# An antibody Fv against a rhodanese-related sulfurtransferase

## The target surface

The Fv covered a strongly basic surface on a rhodanese-related sulfurtransferase from Actinomycetes, where a cluster of arginines and a lysine lay beside a short helix with exposed hydrophobic side chains. All structures and binding effects described here were predicted by computation, and none was measured at the bench.

Target sequence: MTTDPVSDTDLIDIPEIARDDVAAGVSSGAVVLVEALPEEVFATGHLPGALNIRPRRAKTLPQVLLPDLDARIVVYCGSDTCDASLRVARSLHVLGYRDVHRYVGGKQDWVAAGLPLETGEAASQD

Starting Fv: VH: EVQLVQSGAEVKKPGESLKISCKGSGYTFSKHLIGWVRQMPGKGLEWMGDILPIISYITYSEKFKVQVTISADKSISTAYLQWSSLKASDTAMYYCAREHDDDDDDDVVGFGYWGQGTLVTVSS VL: DIVMTQTPLSLSVTPGQPASISCRSSQSLLESNGNNALHWYLQKPGQSPQLLIYKASNRASGVPDRFSGSGSGTDFTLKISRVEAEDVGVYYCSQTFSVPTTFGQGTKVEIK

The predicted pose of the binder on its target:
């Protein structure tokens, strides 16, 4: 058996989830959505019920916002050319979250399908 | 221009309380990490902890977490470092610092902006 | 905690000559996105620290191009191509890969 060292340079493939499955999960409450964009972008429009965790917060904010390591988490950002969601999703995987998916089409795909956004800043922890 | 302005030097006795401040301007205070860094006389830099004010999330160095309290008041763009009972060993320079900007929305990129420091002297 | 080890701890340089400072971390600082969470600061005498280099090789705004950073993983280097009198002070490396954030011991640079 070979034991190649596991390092933070080993890029982890994150399974994808399609828009229709995201929408179904939002409706049923079966997924936890995470937007990987800056807070000011999040405030101008985000998928319903989404949390906001940008890459620079992905090592610390999950312990506050994502207490369930077994939750189905869907990470998205602006479009299929945006890699912020992959970076956050990989960070969540490293932190031990077992069920992390990436919605690659992101906000652009959601809006193009006529689906609604919410507005407002991310919820504060009181 | 981003500026961090700290409260003035303090001379205190052991057992006294103290709260020092760091006022930020030139940016949206609540959306950026403010950290506290200790420098004992003639020594290097030690990270004490930081706060993300928008969600009041505080991370402490294990060494300091029972010794100090970090807080912020968003309404006046001010972060605080507080002791309930000072010791002589708390004599040091204390800096506040704000995380650096990175347009690529990358990881935490260190402290790009620093206050002028607050010298705290604790002696009998 | 990630230990940051700087060498040398003290450096005396003739003006106009190059200087090089090494920083080693006790574990890799390479993030999954390919960036290294390694930063360099200068503390000039009597002043607050100032950021010089972030993510191993990016100069902070206003930092002269005679300063450069290189390295990846556990070994990093700060170079000053031509030391000037204003470059004296203590240089620190620091990591933000994991909590707690840690600093090297510092390298004092003087002009001889």
């Amino acid at each position: 058996m070979t034991t190649d060292p596991v390092s933070d340079t080993d890029l982890i493939d994150i399974p994808e989830i399609a828009r229709d499955d995201v929408a179904a999960g939002v409706s049923s409450g079966a997924v936890v959505l995470v937007e990987a964009l800056p807070e000011e972008v999040f405030a101008t429009g985000h998928l319903p019920g989404a949390l906001n965790i940008r890459p620079r917060r992905a090592k610390t904010l999950p312990q506050v916002l994502l207490p369930d390591l077994d939750a189905r988490i869907v990470v998205y950002c602006g479009s299929d050319t945006c890699d912020a969601s992959l970076r956050v999703a990989r960070s969540l995987h490293v932190l031990g979250y077992r069920d992390v998916h990436r919605y690659v089409g992101g906000k652009q795909d959601w809006v193009a399908a006529g689906l609604p956004l919410e507005t407002g800043e991310a919820a504060s922890q009181d | 221009e981003v500026q961090l302005v700290q409260s003035g030097a303090e001379v205190k006795k052991p057992g006294e309380s103290l709260k020092i401040s760091c006022k930020g301007s030139g940016y949206t205070f609540s959306k950026h990490l403010i950290g506290w860094v200790r420098q004992m006389p003639g020594k290097g830099l030690e990270w004490m902890g930081d706060i993300l004010p928008i969600i009041s999330y505080i991370t402490y160095s294990e060494k300091f977490k029972v010794q100090v309290t970090i807080s912020a008041d968003k309404s006046i763009s001010t972060a605080y470092l507080q002791w309930s009972s000072l010791k002589a060993s708390d004599t040091a320079m204390y800096y506040c610092a704000r995380e650096h900007d990175d347009d690529d929305d990358d990881d935490v990129v260190g402290f790009g902006y620093w206050g002028q420091g607050t010298l705290v002297t604790v002696s009998s | 905690d990630i230990v940051m080890t700087q060498t040398p701890l003290s450096l005396s340089v003739t003006p106009g000559q190059p200087a090089s400072i090494s920083c080693r971390s006790s574990q890799s600082l390479l993030e999954s996105n390919g960036n290294n969470a390694l930063h360099w600061y200068l503390q000039k005498p009597g002043q607050s620290p100032q950021l010089l280099i972030y993510k191993a090789s990016n100069r902070a705004s206003g930092v002269p191009d005679r300063f450069s950073g290189s390295g990846s993983g556990t070994d990093f280097t700060l170079k000053i191509s031509r030391v000037e009198a204003e470059d004296v002070g203590v240089y620190y490396c620091s990591q933000t890969f994991s909590v707690p954030t840690t600093f090297g011991q510092g390298t004092k640079v003087e002009i001889k």

Numbering runs sequentially along each chain rather than by an antibody scheme, and Fv residues are labelled heavy or light.

In the starting design, heavy Glu99, Asp105 and Asp106 formed salt bridges with target Arg57, Arg54 and Arg87, respectively, and light Glu31 paired with target Lys59. Along the helix, heavy Ile55 rested on target Leu61, and heavy Tyr57 on target Thr60, Gln63 and Val64. Each round applied script-chosen mutations to the current lead, the highest-ranked design up to that point.

## CDR-H2 and the helix

In round 1, heavy I54R/I55V increased predicted affinity and became the current lead. Heavy Ile54 had only grazed target Glu121 and Ser124. The arginine hydrogen-bonded to the backbone of target Ala123, lay against Ser124 and made a main-chain hydrogen bond with Gln125. Heavy Val55 kept the contact with target Leu61 and added Val64, while framework residue heavy Lys74 reached the backbone of target Gln125. A long hydrogen-bond donor plausibly suited the target's polar C-terminal tail, although the two mutations were not tested separately.

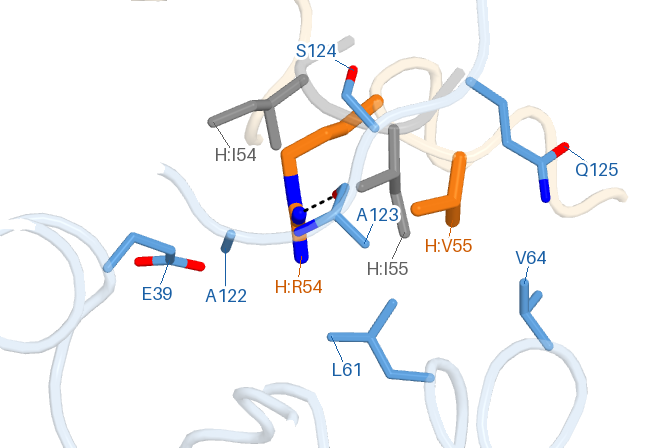
Heavy I54R/I55V near target Glu39, Leu61, Val64 and Ala122 to Gln125, with old side chains in gray, new ones in orange and target residues in blue. Dashes in these pictures mark polar contacts in a single prediction; only those that persist from model to model count as bonds in the text.

## CDR-H3 and the basic patch

Heavy D107Y, in round 2, left the ranking essentially unchanged and was not kept. The aspartate had contacted target Arg56 and formed a salt bridge with target Lys59, whereas the tyrosine simply lay against Lys59. That ion pair appeared dispensable, or else the ring's packing made up for it.

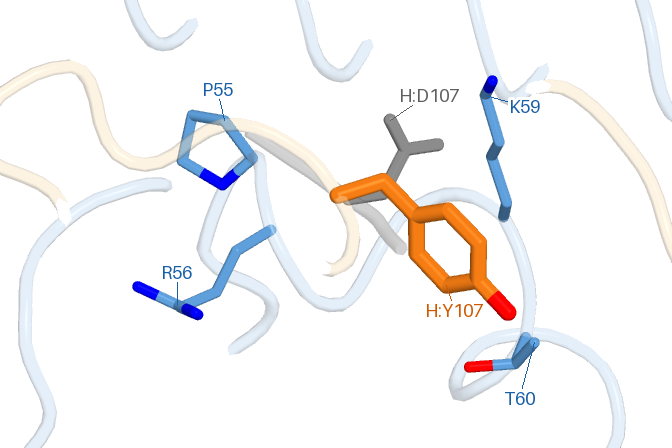
Heavy D107Y with target Pro55, Arg56, Lys59 and Thr60.

Round 3 introduced heavy D106G, which ranked about level with the current lead and did not replace it. The salt bridge from this position to target Arg87 gave way to a main-chain hydrogen bond with target Arg56. Heavy Asp107 took over target Arg87, and heavy Asp102 replaced heavy Asp105 as the partner of target Arg54. The aspartate-rich loop seemed able to absorb the loss by redistributing its charge pairs.

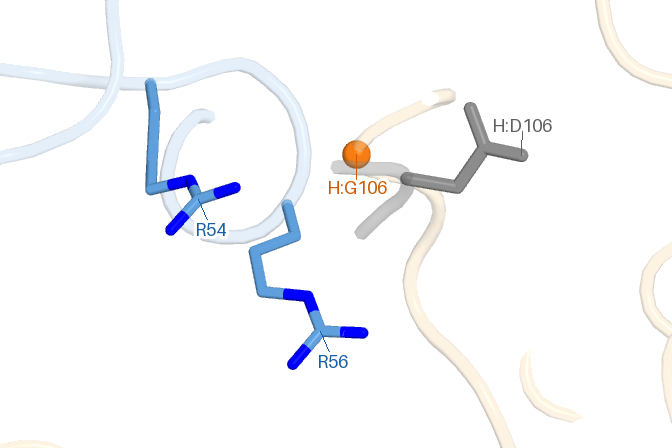
Heavy D106G in an overlay of the two designs, with target Arg54 and Arg56.

With heavy D105Y in round 4, predicted affinity increased, and the variant became the current lead. Heavy Asp105 had lain along target Arg54, Pro55 and Arg56, forming a salt bridge with the first. The tyrosine retained only a backbone hydrogen bond to target Arg87. Heavy Asp106 inherited the contacts with target Arg54 and Pro55, while heavy Asp107 released target Lys59. Because the ring had no evident partner, the gain may have come from reorganization of the loop.

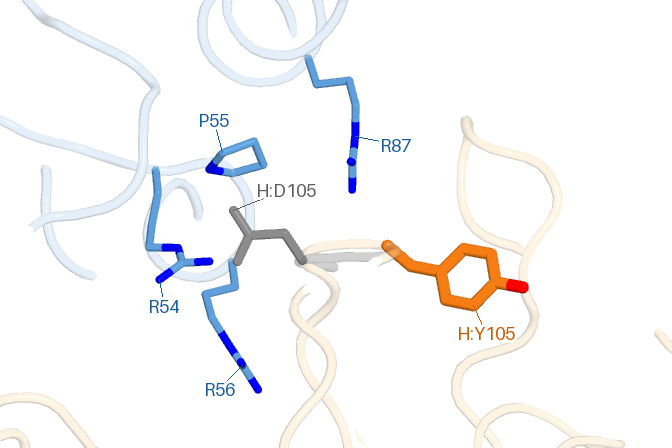
Heavy D105Y with target Arg54, Pro55, Arg56 and Arg87.

Round 5, heavy Y57V/Y105D, brought no appreciable change in predicted affinity, so the current lead stood. Heavy Val57 still touched target Thr60, Gln63 and Val64 but lacked the hydrogen bond to Gln63. In a shifted pose, the restored heavy Asp105 reclaimed target Arg54 from heavy Asp106, and heavy Arg54 gained a salt bridge with target Glu39. Undoing round 4 should have carried a cost, so the valine or the new pose may have compensated.

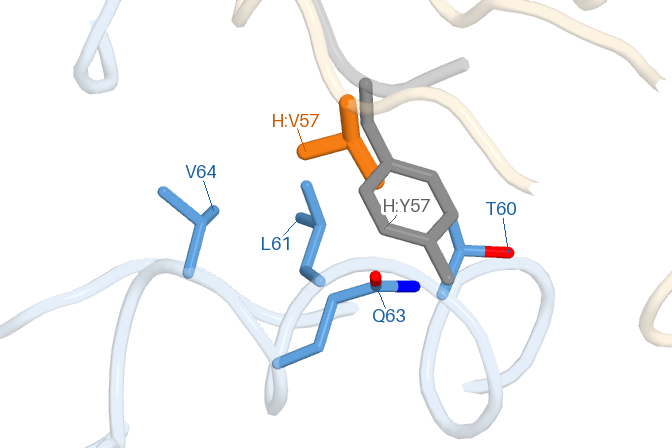
Heavy Y57V with target Thr60, Leu61, Gln63 and Val64.

## CDR-H1, CDR-H2 and CDR-L1

Heavy S56N/light S32K ranked far lower in round 6 and was discarded. In the current lead, heavy Ser56 only brushed target Gln125, and light Ser32 had no consistent partner. The variant could not be placed reliably on the target, and the sparse original contacts did not explain so large a loss.

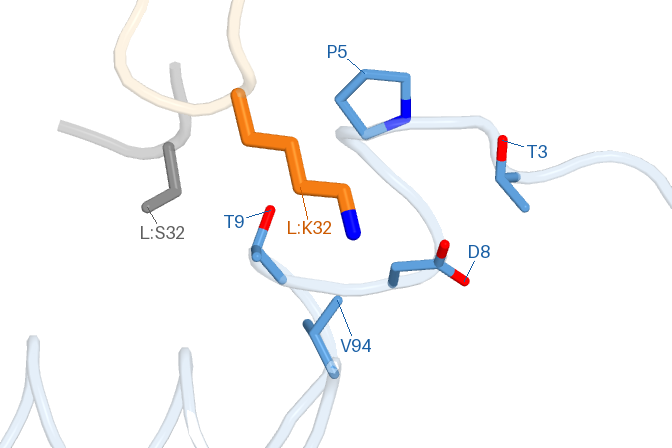
Light S32K with target Thr3, Pro5, Asp8, Thr9 and Val94.

In round 7, heavy K31N/Y57R sharply decreased predicted affinity and was set aside. Heavy Lys31 had leaned on target Glu39 and hydrogen-bonded through its backbone to target Arg57, while heavy Tyr57 had covered the helix. No dependable model of the new complex emerged. An arginine may have been a poor match for a partly hydrophobic site on a basic surface, but the asparagine could also have contributed.

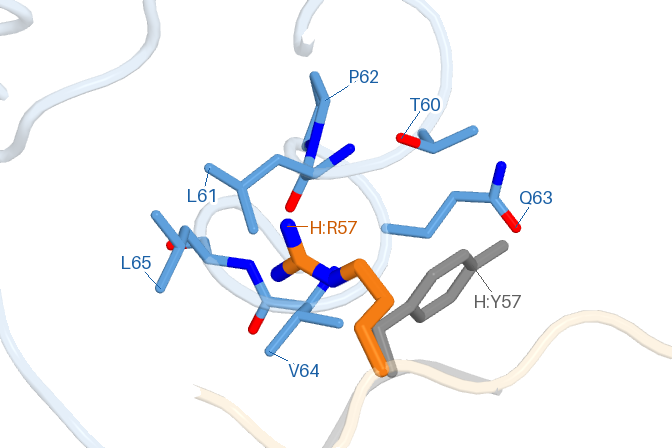
Heavy Y57R overlaid on the current lead's pose, with target Thr60 to Leu65.

## CDR-H3 with its neighboring loops

Round 8 tested heavy D106S/light S32Q, which ranked far below the current lead and was dropped. Heavy Asp106 had held target Arg54 in a salt bridge and bonded to the main chain of target Arg56. The serine barely reached target Pro55 and Arg56, the Fv shifted, and heavy Tyr105 lost its bond to target Arg87. Light Gln32 found new contacts with target Leu11 and Ile12. Loss of the carboxylate was a plausible cause: glycine had been tolerated here in round 3, but the loop then still carried heavy Asp105.

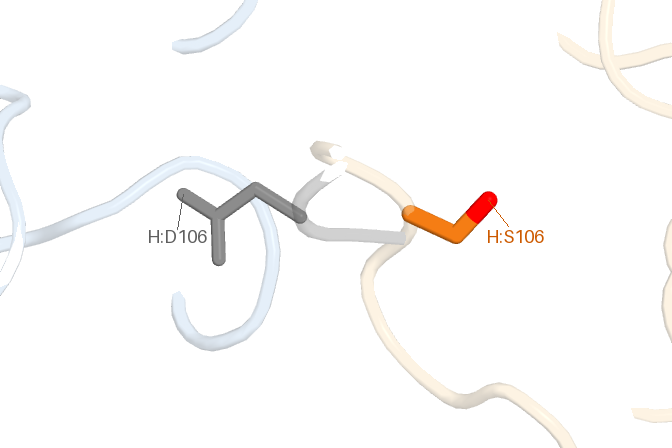
Heavy D106S in an overlay of the two designs.

For heavy D106L/light S32Y in round 9, predicted affinity decreased steeply, and neither mutation was retained. The binding geometry was too uncertain to assign new contacts. Leucine could not have supplied the salt bridge to target Arg54, although a bulky ring in place of light Ser32 offered a second possible explanation.

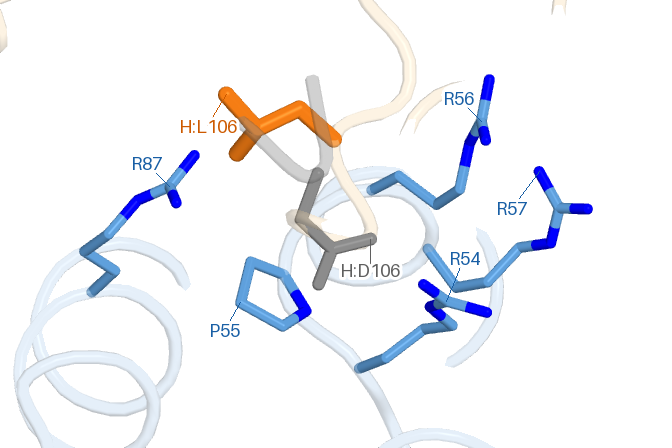
Heavy D106L overlaid on the current lead's pose, with target Arg54 to Arg57 and Arg87.

The round 10 variant, heavy Y57H/D106L, also ranked much lower, leaving the current lead in place. It altered both the ring that hydrogen-bonded to target Gln63 and the carboxylate that paired with target Arg54, and it yielded no trustworthy pose. Removal of heavy Asp106 was the feature shared with rounds 8 and 9, which suggested that the loop had come to depend on it.

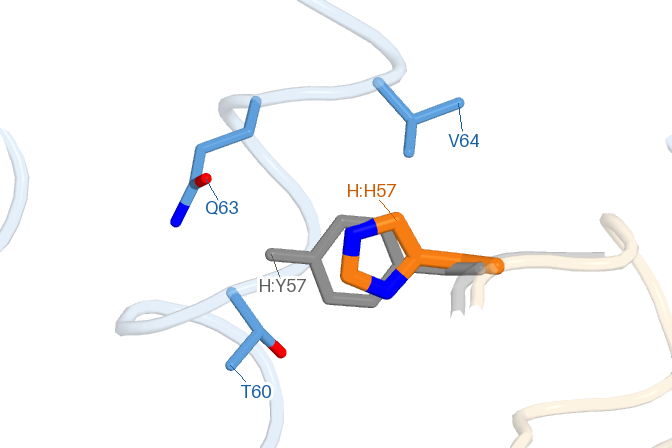
Heavy Y57H overlaid on the current lead's pose, with target Thr60, Gln63 and Val64.

## The acidic edge and the helix

In round 11, heavy K31Y/Y57H ranked higher and was adopted as the current lead. Heavy Tyr31 preserved the backbone bond to target Arg57 and spread across target Glu40 as well as Glu39. Heavy His57 kept only the contact with target Val64, while heavy Arg54 added packing against target Ala122 and a hydrogen bond to the backbone of target Asn52. The broader contact of heavy Tyr31 may have helped, though neither mutation was isolated. The tolerance of histidine here also pointed toward heavy D106L as the main liability in round 10.

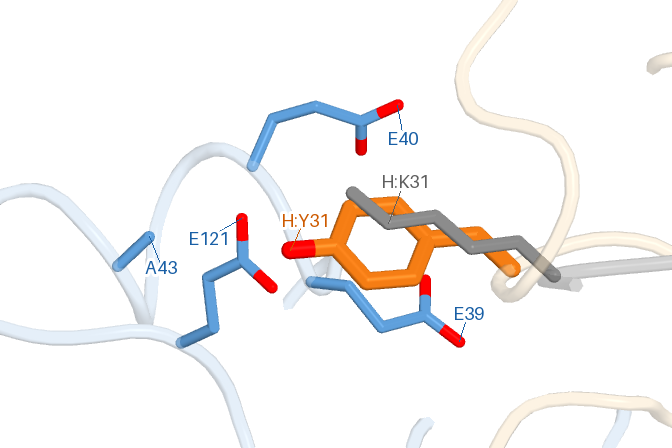
Heavy K31Y with target Glu39, Glu40, Ala43 and Glu121.

Heavy V55A, in round 12, caused a large decrease in predicted affinity and was rejected. Valine had sat against target Leu61 and Val64, which alanine scarcely reached. The pose moved, and heavy Leu52 also lost target Leu61. New contacts from heavy Tyr31 and His32 did not make up the difference. As a single mutation, this gave good evidence that the modelled interface needed nonpolar bulk at this position.

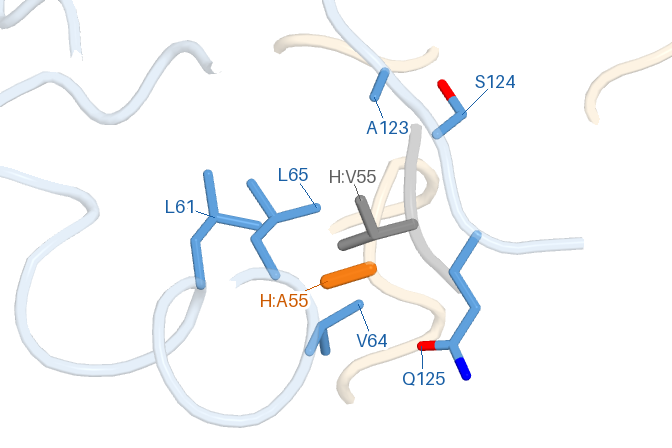
Heavy V55A with target Leu61, Val64, Leu65 and Ala123 to Gln125.

Round 13 brought heavy Y31D/light S32F, which ranked lower and was not carried forward. Heavy Asp31 kept the backbone bond to target Arg57 but lost target Glu40 and placed a negative charge beside target Glu39. Light Phe32, like the serine before it, made only glancing contacts. Repulsion between the carboxylates was a reasonable explanation, although a cost from the phenylalanine could not be excluded.

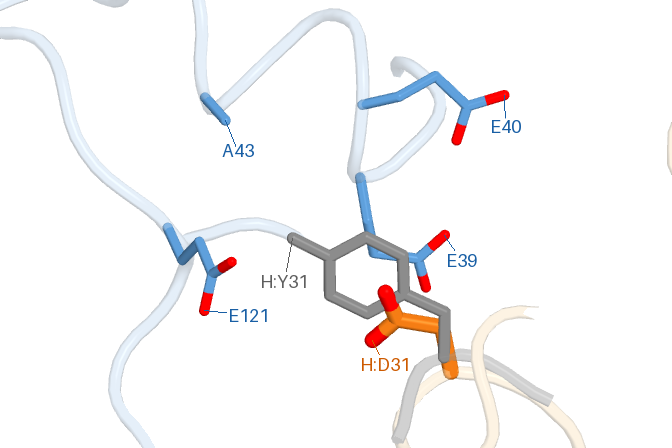
Heavy Y31D with target Glu39, Glu40, Ala43 and Glu121.

## CDR-H3 beside target Arg87

With heavy Y105W in round 14, predicted affinity held about steady, and the current lead kept its tyrosine. Tryptophan made the same backbone hydrogen bond to target Arg87, consistent with a position where the identity of the ring mattered little.

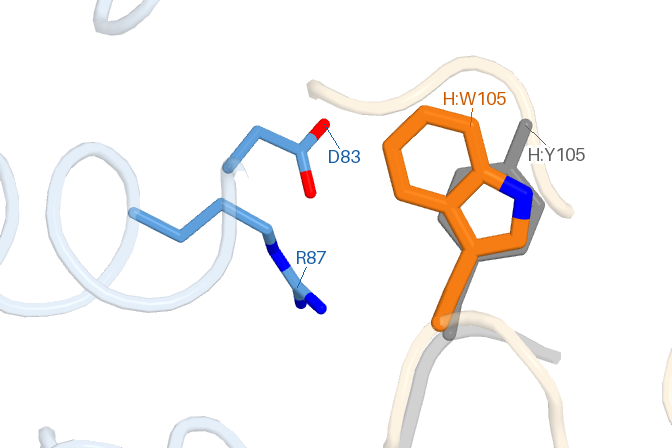
Heavy Y105W with target Asp83 and Arg87.

## The interface as a whole

The best design overall was that of round 11. It carried heavy K31Y/I54R/I55V/Y57H/D105Y with an unchanged light chain, ranked far higher than the start and had a confidently predicted interface.

Final Fv: VH: EVQLVQSGAEVKKPGESLKISCKGSGYTFSYHLIGWVRQMPGKGLEWMGDILPRVSHITYSEKFKVQVTISADKSISTAYLQWSSLKASDTAMYYCAREHDDDDYDDVVGFGYWGQGTLVTVSS VL: DIVMTQTPLSLSVTPGQPASISCRSSQSLLESNGNNALHWYLQKPGQSPQLLIYKASNRASGVPDRFSGSGSGTDFTLKISRVEAEDVGVYYCSQTFSVPTTFGQGTKVEIK

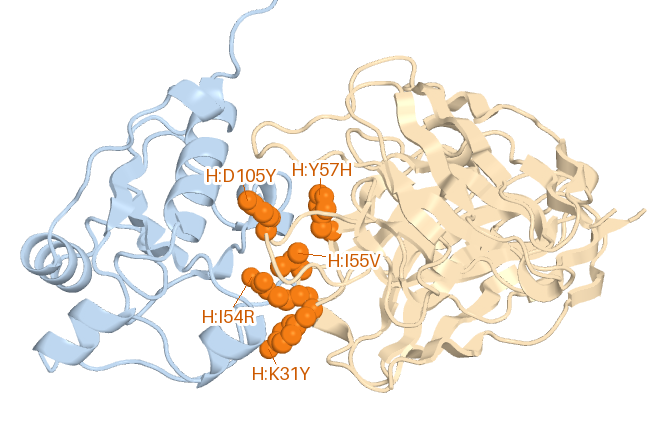
The final complex, with the target in pale blue, the Fv in pale orange and side chains that differ from the start as orange spheres.

The predictions favored carboxylates facing the basic patch, with heavy Glu99 paired to target Arg56 and Arg57, and heavy Asp106 to target Arg54 and Arg56. Tyrosine or tryptophan suited the adjacent heavy position 105. Target Leu61 and Val64 called for branched hydrophobic side chains, supplied by heavy Leu52 and Val55, while heavy position 57 accommodated tyrosine, histidine or valine in the combinations tried. The favored design also set an aromatic ring at heavy position 31 against target Glu39 and Glu40. Its basic residues faced the acidic edge and tail, where heavy Arg54 engaged target Glu39 and backbone groups, and heavy Lys74 paired with target Asp126.

The predictions most clearly disfavored shrinking heavy Val55 to alanine. Paired mutations argued, less directly, against removing heavy Asp106 once its neighbor was tyrosine, against aspartate or asparagine at heavy position 31, and against arginine at heavy position 57. Every variant that enlarged light Ser32 or heavy Ser56 also ranked lower, so serine remained the cautious choice at both.